# Mutations at a nanobody interface with an Imm74 family immunity protein

The target is an Imm74 family immunity protein from Gammaproteobacteria, or possibly one domain of it.

Target sequence: MKITGTNSYIILDDDGRKIKVEGEMVIGGFIADIKSIKNFEPPYKKEELTEETKREYIDKTIKKTVGTYMEIKFE

Starting nanobody: QVQLQESGGGLVQAGGSLRLSCAASGRTFSIQQMGWFRQAPGKEREFVATIIRSLGTPYYTDSVKGRFTISRDNAKNTVYLQMNSLKPDDTAVYYCAASLEIPFDGGLGEDADYWGQGTQVTVSS

Here is the predicted structure of the unmutated complex.
């Protein structure tokens, strides 16, 4: 999983299937807003983003960033 | 677009110091992260230091920790690399890099959107 973004959002990229999550950059990381997760980004916008897939993306993101200088938390 | 111009390179004796500058011009308001990479002859380009524009949080490769300091001047769209206690192994072309995105996954900015032309740093023994 590749994770990029700005001070106001992150992009969670799992093999080209991307979701955008809004939030706020803070010292030591990013606080992501779970309610901001809607759809896959183009070109996969028509693919259903199930609650199971959403949880999978969240779990991968937390696992990859815990203990790093850019920890991501979901609220 | 964004253009990056490095300056401050040169020849210095081992144990000496240099300060590199990288000035960004153009559409600089979108820059989220700036950093320094270096490439020695016959070697791959390697990460040196990065700084996140909004927080000013620096990150360094292990071989330069305690010797190099990255800093920023957001009003001038400029980042600096203060290099102290220079060693012959620090000899390289130093490249400035700027990214429109932050690598939240522990990436070092190697996929930066914009690169400078480089400035030579030579440390003699």
């Amino acid at each position: 999983m590749k994770i990029t973004g700005t001070n106001s959002y992150i992009i969670l990229d799992d093999d080209g299937r991307k979701i955008k999550v809004e939030g706020e950059m803070v010292i030591g990381g990013f606080i992501a807003d779970i309610k901001s997760i809607k759809n896959f980004e183009p070109p996969y916008k028509k693919e259903e983003l199930t609650e199971e897939t959403k949880r999978e993306y969240i779990d991968k993101t937390i696992k990859k960033t815990v203990g790093t200088y850019m920890e991501i938390k979901f609220e | 677009q964004v253009q990056l111009q490095e300056s401050g390179g040169g020849l210095v004796q081992a144990g000496g110091s240099l300060r590199l500058s990288c000035a960004a011009s153009g559409r600089t308001f979108s820059i989220q992260q700036m950093g320094w990479f270096r490439q020695a002859p016959g070697k791959e380009r390697e990460f040196v230091a990065t700084i996140i524009r909004s927080l000013g949080t620096p990150y360094y490769t292990d071989s330069v920790k305690g010797r190099f300091t990255i800093s920023r001047d957001n009003a001038k769209n400029t980042v600096y690399l203060q290099m102290n206690s220079l060693k012959p192994d620090d000899t390289a072309v130093y490249y400035c890099a700027a990214s429109l995105e932050i690598p939240f996954d522990g990436g070092l900015g190697e996929d930066a959107d914009y690169w400078g032309q480089g400035t030579q740093v030579t440390v003699s023994s």

The site comprises the target's N-terminal strand and adjoining loop (K2 to N7), a hydrophobic patch (I10, M25, F30, M70, I72), and nearby K64 and Y69. Numbering is sequential along each chain and follows no antibody scheme. Every structure and binding outcome described here is computed rather than measured.

In the starting design, the first lead, CDR3 pairs with the target strand through backbone hydrogen bonds, while CDR2 lies against target M25, I27, Y69 and M70. All mutations are in the nanobody, as are residues not marked as the target's.

## D105W and G107M

This CDR3 pair lowers predicted affinity. In the current lead, D105 hydrogen-bonds to the backbone of target I3, and the G107 backbone to target Y69. The variant has no reliable pose, so crowding by the larger side chains is only a possibility.

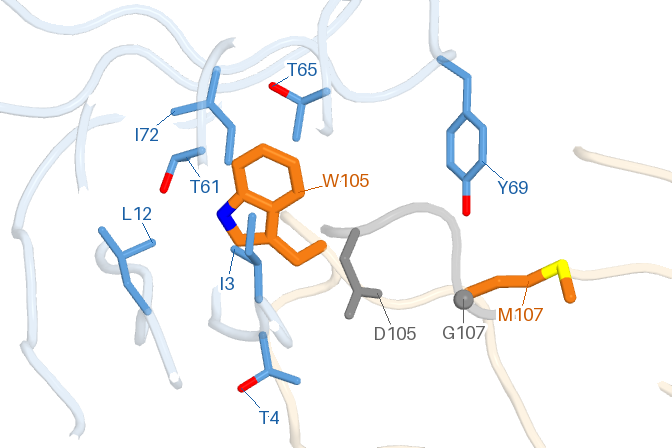
D105W and G107M overlaid on the earlier pose, with old side chains gray, new ones orange and target residues, including I3, T65 and Y69, blue. Throughout, dashed lines are the polar contacts of just the one model drawn; some don't hold up in repeat predictions, and the text doesn't count them.

## I102L and F104I

The variant underperforms in silico and cannot be placed confidently. In the lead's CDR3, I102 touches target T6 and M25, while F104 spans the strand and hydrophobic patch. Isoleucine may fill that space less well than a ring.

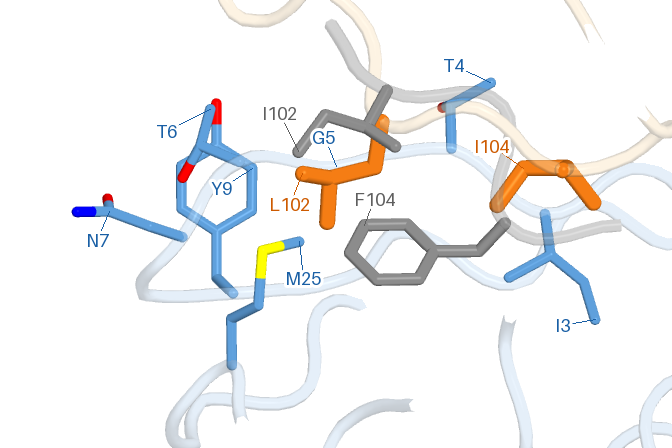
F104I and I102L overlaid on the earlier pose, near target I3, T6 and M25.

## D105E and G107A

These mutations are expected to reduce affinity. Although the changes are small and preserve charge, no dependable pose emerges. The bonds to target I3 and Y69 may require aspartate's shorter reach, glycine's flexibility, or both.

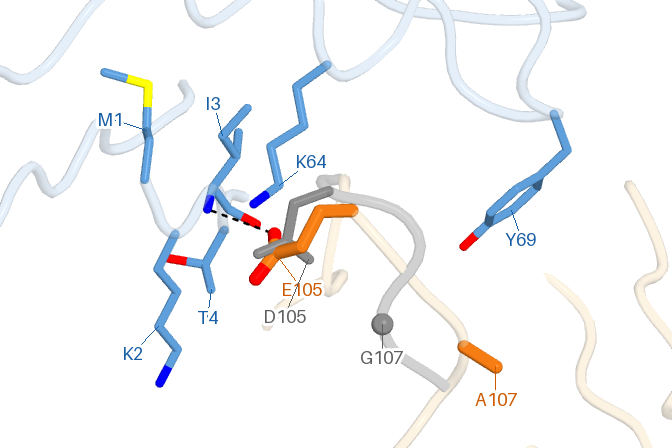
D105E and G107A beside target K2, I3, K64 and Y69.

## L100H and I102Y

The modelled interaction gets weaker with this CDR3 pair. L100 only grazes target T6, whereas I102 pairs with the backbone of target G5. A bulky tyrosine might disturb that pairing, but the variant's pose is uncertain.

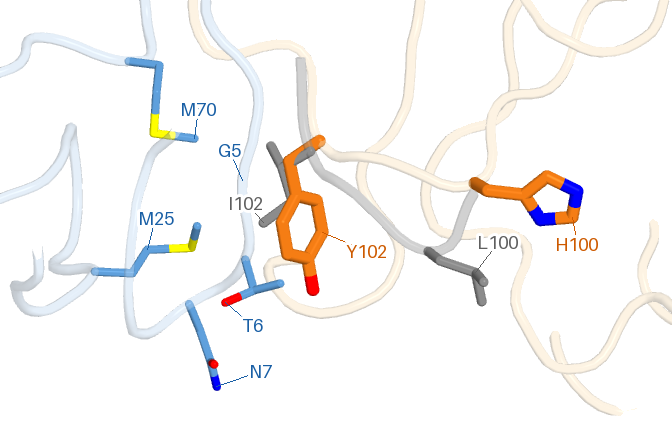
I102Y and L100H near target G5, T6 and M25.

## P103V and D105F

Predicted affinity is lower, so the starting design remains the lead. P103 lightly touches target I3 and Y69. Losing its rigidity or the polar side chain of D105 could unsettle CDR3, though no reliable pose confirms this.

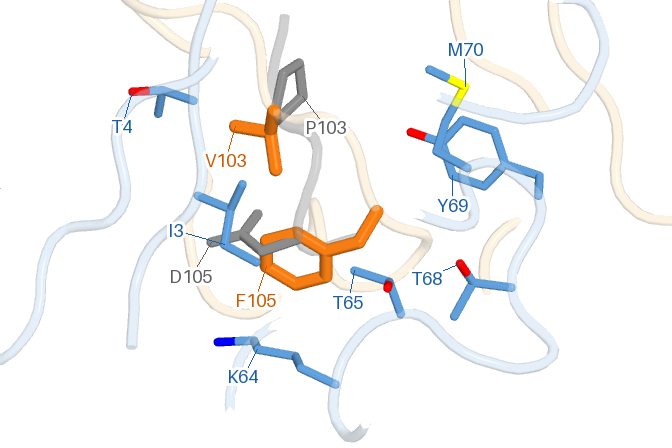
D105F and P103V near target I3, K64 and Y69.

## P58T and F104Y

This variant far outperforms the start in silico and becomes the current lead, with both mutations carried forward. Y104 keeps most of phenylalanine's packing and adds a hydrogen bond to the backbone of target T6, plausibly through its hydroxyl. Position 58, in CDR2, makes no stable contact before or after, but an indirect contribution cannot be excluded.

Elsewhere, Q33 in CDR1 gains a hydrogen bond to target Y69, T50 packs against that ring, and S54 bonds to target N7. Q32 leaves target T6, and the backbone pairings of I102 and D105 are lost.

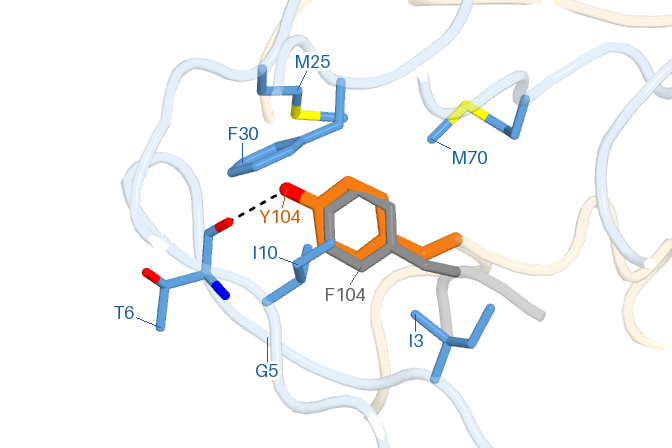
F104Y among target I3, T6, I10, M25, F30 and M70.

## S54T and Y104L

Predicted affinity is far lower than for the new lead, and the pose is unresolved. Leucine offers neither a ring for the hydrophobic patch nor a hydroxyl for target T6. Branching at CDR2 position 54 might also disturb the bond to target N7.

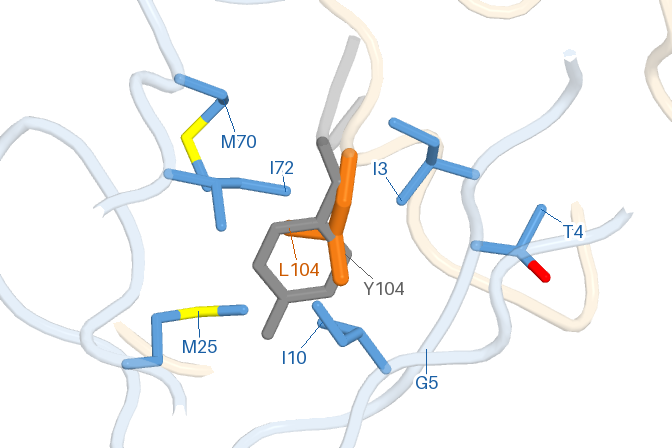
Y104L among target I3, I10, M25 and M70.

## I52L and P103M

Together these mutations weaken the modelled interaction. CDR2 residue 52 shifts from target Y69 to M25, and residue 103 trades glancing contacts with target Y69 and M70 for T4. Hydrogen bonds to the strand return, but perhaps fail to offset losses that include the salt bridge from E101 to target K2.

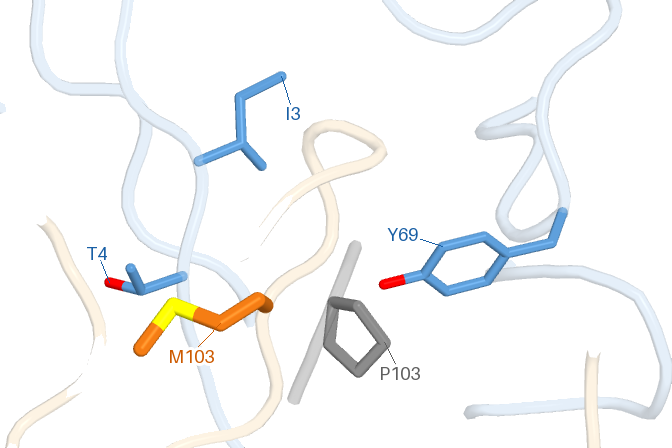
P103M near target I3, T4 and Y69.

## Y59F and G106L

The pair underperforms in silico. F59 in CDR2 retains target Y69 and adds M70, against which L106 in CDR3 also rests, where glycine made little contact. However, the Q33 and S54 hydrogen bonds disappear, suggesting that the added hydrophobic contact is a poor exchange.

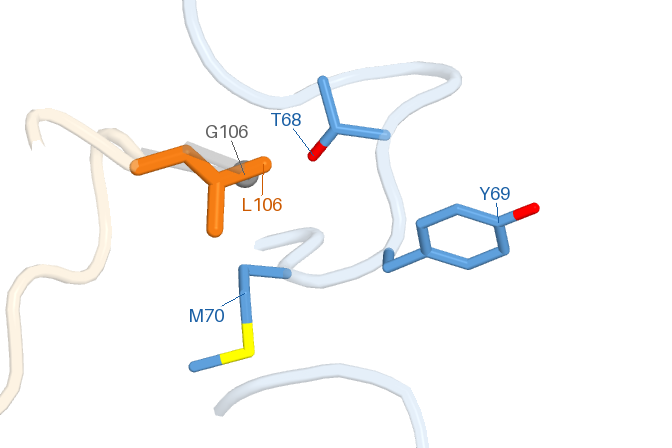
G106L beside target T68, Y69 and M70.

## I52W and G106L

A large reduction in affinity is expected from this combination. In the lead, I52 rests on target Y69 and G106 skims the same loop. Enlarging both may crowd it, although the variant cannot be positioned reliably.

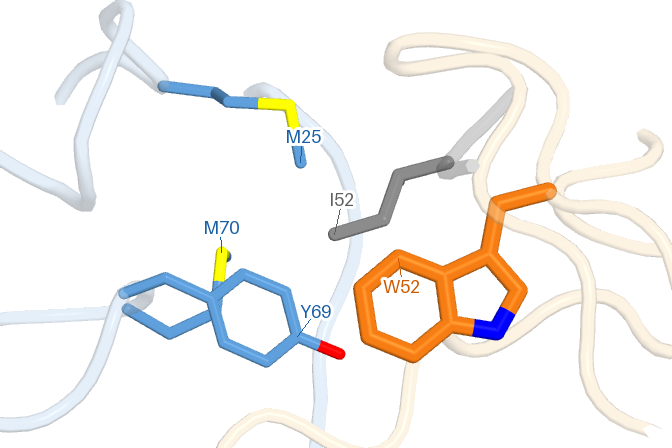
I52W near target M25, Y69 and M70.

## I102L and P103D

The modelled interaction becomes much weaker. I102 had packed against target T6, with P103 brushing target Y69 and M70. Altered branching or a new negative charge may disrupt CDR3, but without a trustworthy pose the cause remains open.

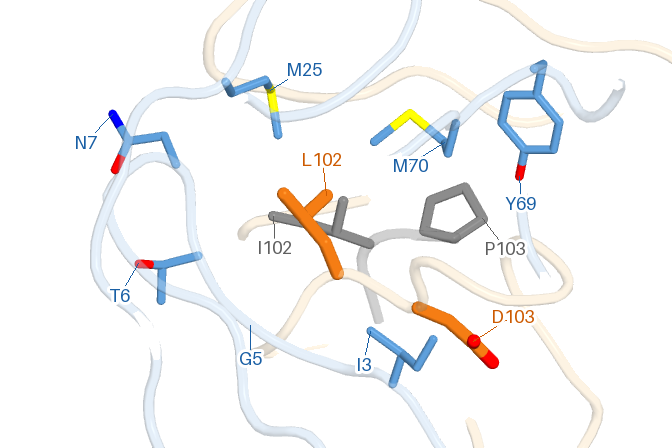
I102L and P103D near target T6, M25, Y69 and M70.

## S54Q and G107W

Here predicted affinity is much lower. Both positions exchange a hydrogen bond for packing alone, Q54 against target N7 and W107 against target Y69. The Q33 bond and E101 salt bridge also vanish, so lost polar contacts may outweigh the renewed strand pairing.

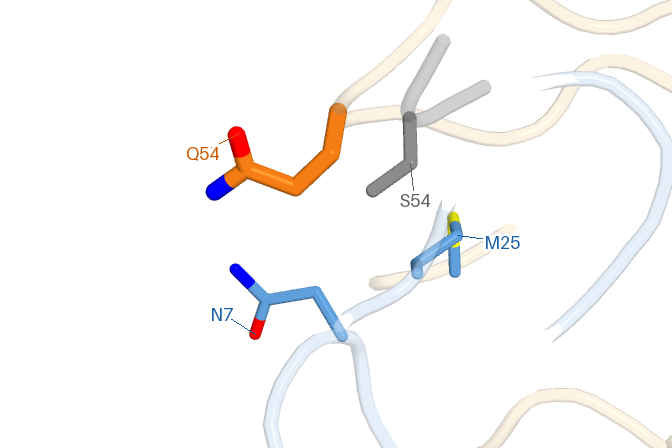
S54Q beside target N7 and M25.

## I102V and Y104T

This variant underperforms by a wide margin in silico and has no convincing pose. Valine shortens the side chain that met target T6, while threonine is probably too small to span the patch that Y104 covers, despite having a hydroxyl.

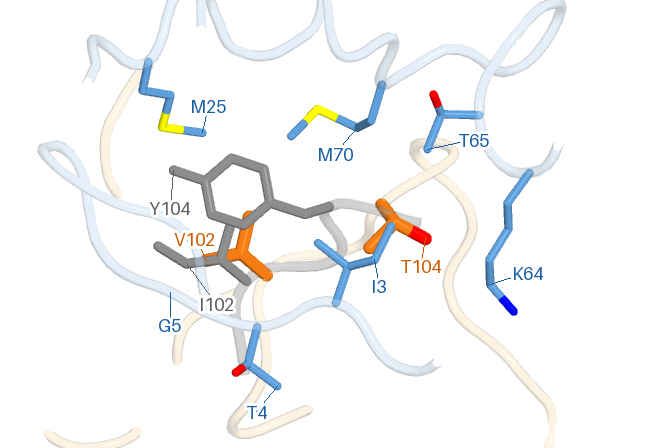
Y104T and I102V overlaid on the earlier pose, near target I3, G5, M25 and M70.

## D105M and L108W

These CDR3 mutations are expected to reduce affinity sharply. In the lead, D105 lies against target K64 and L108 just reaches target Y69. Removing a negative charge beside lysine or adding bulk could be responsible, but the new contacts cannot be assigned.

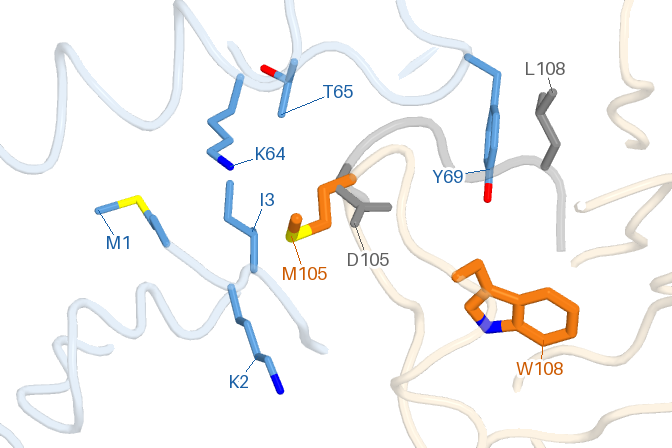
D105M and L108W near target K2, K64 and Y69.

## S54D and G107F

Predicted affinity falls below that of the current lead. D54 keeps the hydrogen bond to target N7, whereas F107 replaces glycine's backbone bond to target Y69 with packing. That exchange, or the loss of the E101 salt bridge, may account for the decline.

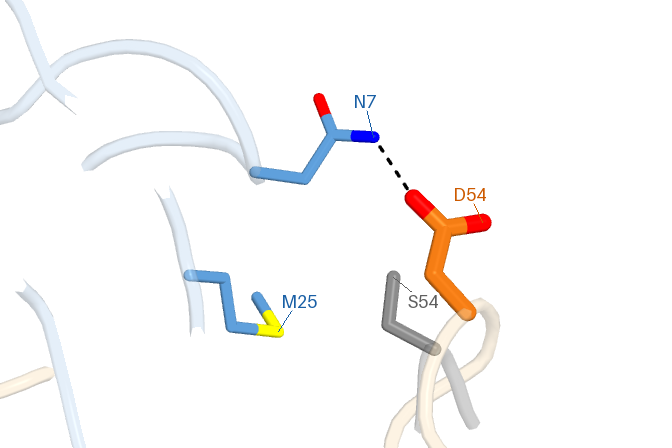
S54D beside target N7 and M25.

## T50F and S54M

This CDR2 pair gives a weaker modelled interaction. F50 still contacts target Y69, and M54 lies against target N7 and M25 without serine's hydrogen bond. The Q33 bond and E101 salt bridge are also lost, and the larger nonpolar groups apparently do not compensate.

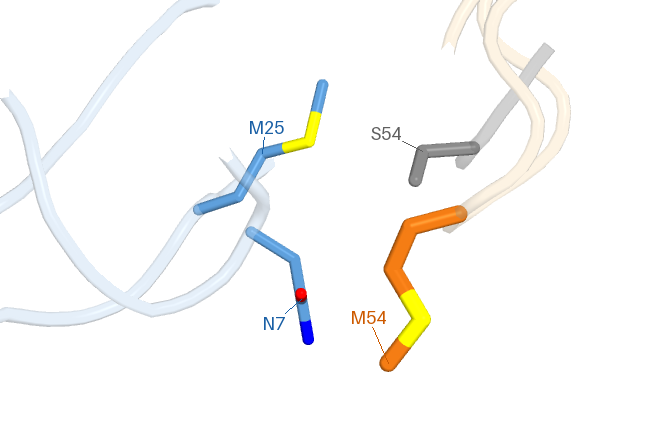
S54M beside target N7 and M25.

## I102V and P103R

The combination is expected to enhance affinity and becomes the current lead. Residue 102 moves from target T6 to M25 and regains its backbone bond to target G5. R103 lies against target K2, presumably through its aliphatic stem, since both are positively charged. Y104 pairs with the backbone of target I3 and reaches target I72, while T57 meets target Y69.

The T50 contact, S54 hydrogen bond and E101 salt bridge are lost. Similar exchanges occur in variants that underperform, so contacts do not fully explain the gain, and neither mutation can be credited alone.

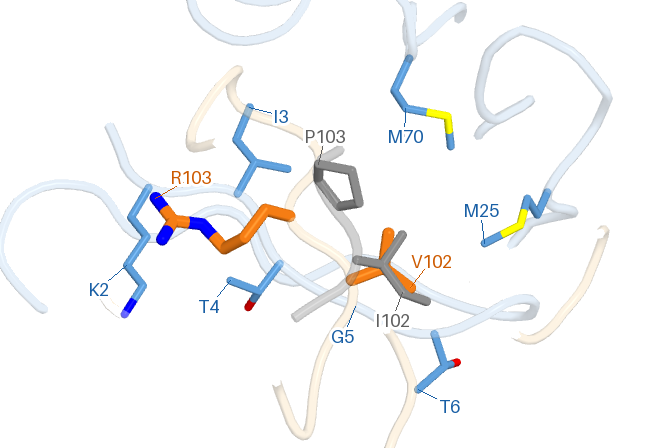
I102V and P103R near target K2, G5, T6 and M25.

## The resulting design

The best design carries P58T, I102V, P103R and F104Y. Its predicted affinity is far higher than that of the start, and its interface is modelled with moderate confidence.

Final sequence: QVQLQESGGGLVQAGGSLRLSCAASGRTFSIQQMGWFRQAPGKEREFVATIIRSLGTTYYTDSVKGRFTISRDNAKNTVYLQMNSLKPDDTAVYYCAASLEVRYDGGLGEDADYWGQGTQVTVSS

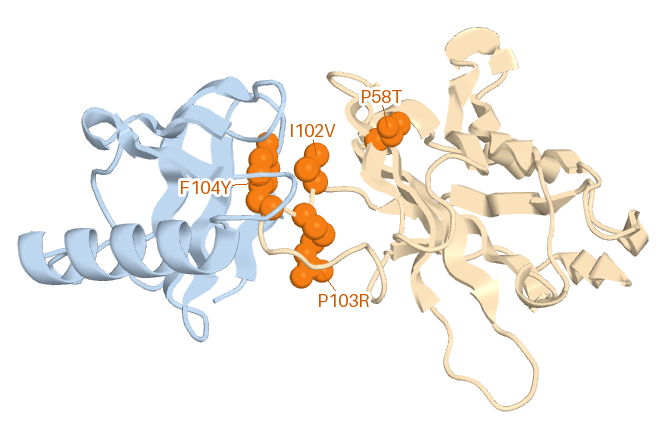
The final complex, with the target pale blue, the nanobody pale orange and side chains that differ from the start as orange spheres.

## What the predictions favor

The predictions favor a CDR3 that runs along the target's N-terminal strand and places an aromatic ring at 104 against the hydrophobic patch. The best designs use tyrosine, which also bonds to the backbone of target T6. Around it, they favor E101 bonding to target T4, a β-branched residue at 102 (valine, together with arginine at 103), aspartate at 105 near target I3 and K64, and glycines at 106 and 107.

In CDR2, hydrophobic I52 and L55 and a small serine at 54 cover target M25. Q33 hydrogen-bonds to target Y69, which T57, Y59 and L108 surround.

The predictions disfavor nonaromatic residues at 104, replacement of D105, and added bulk at 50, 52, 54 or 106 to 108. Because every variant changes a pair of residues, these preferences remain inferences about individual positions.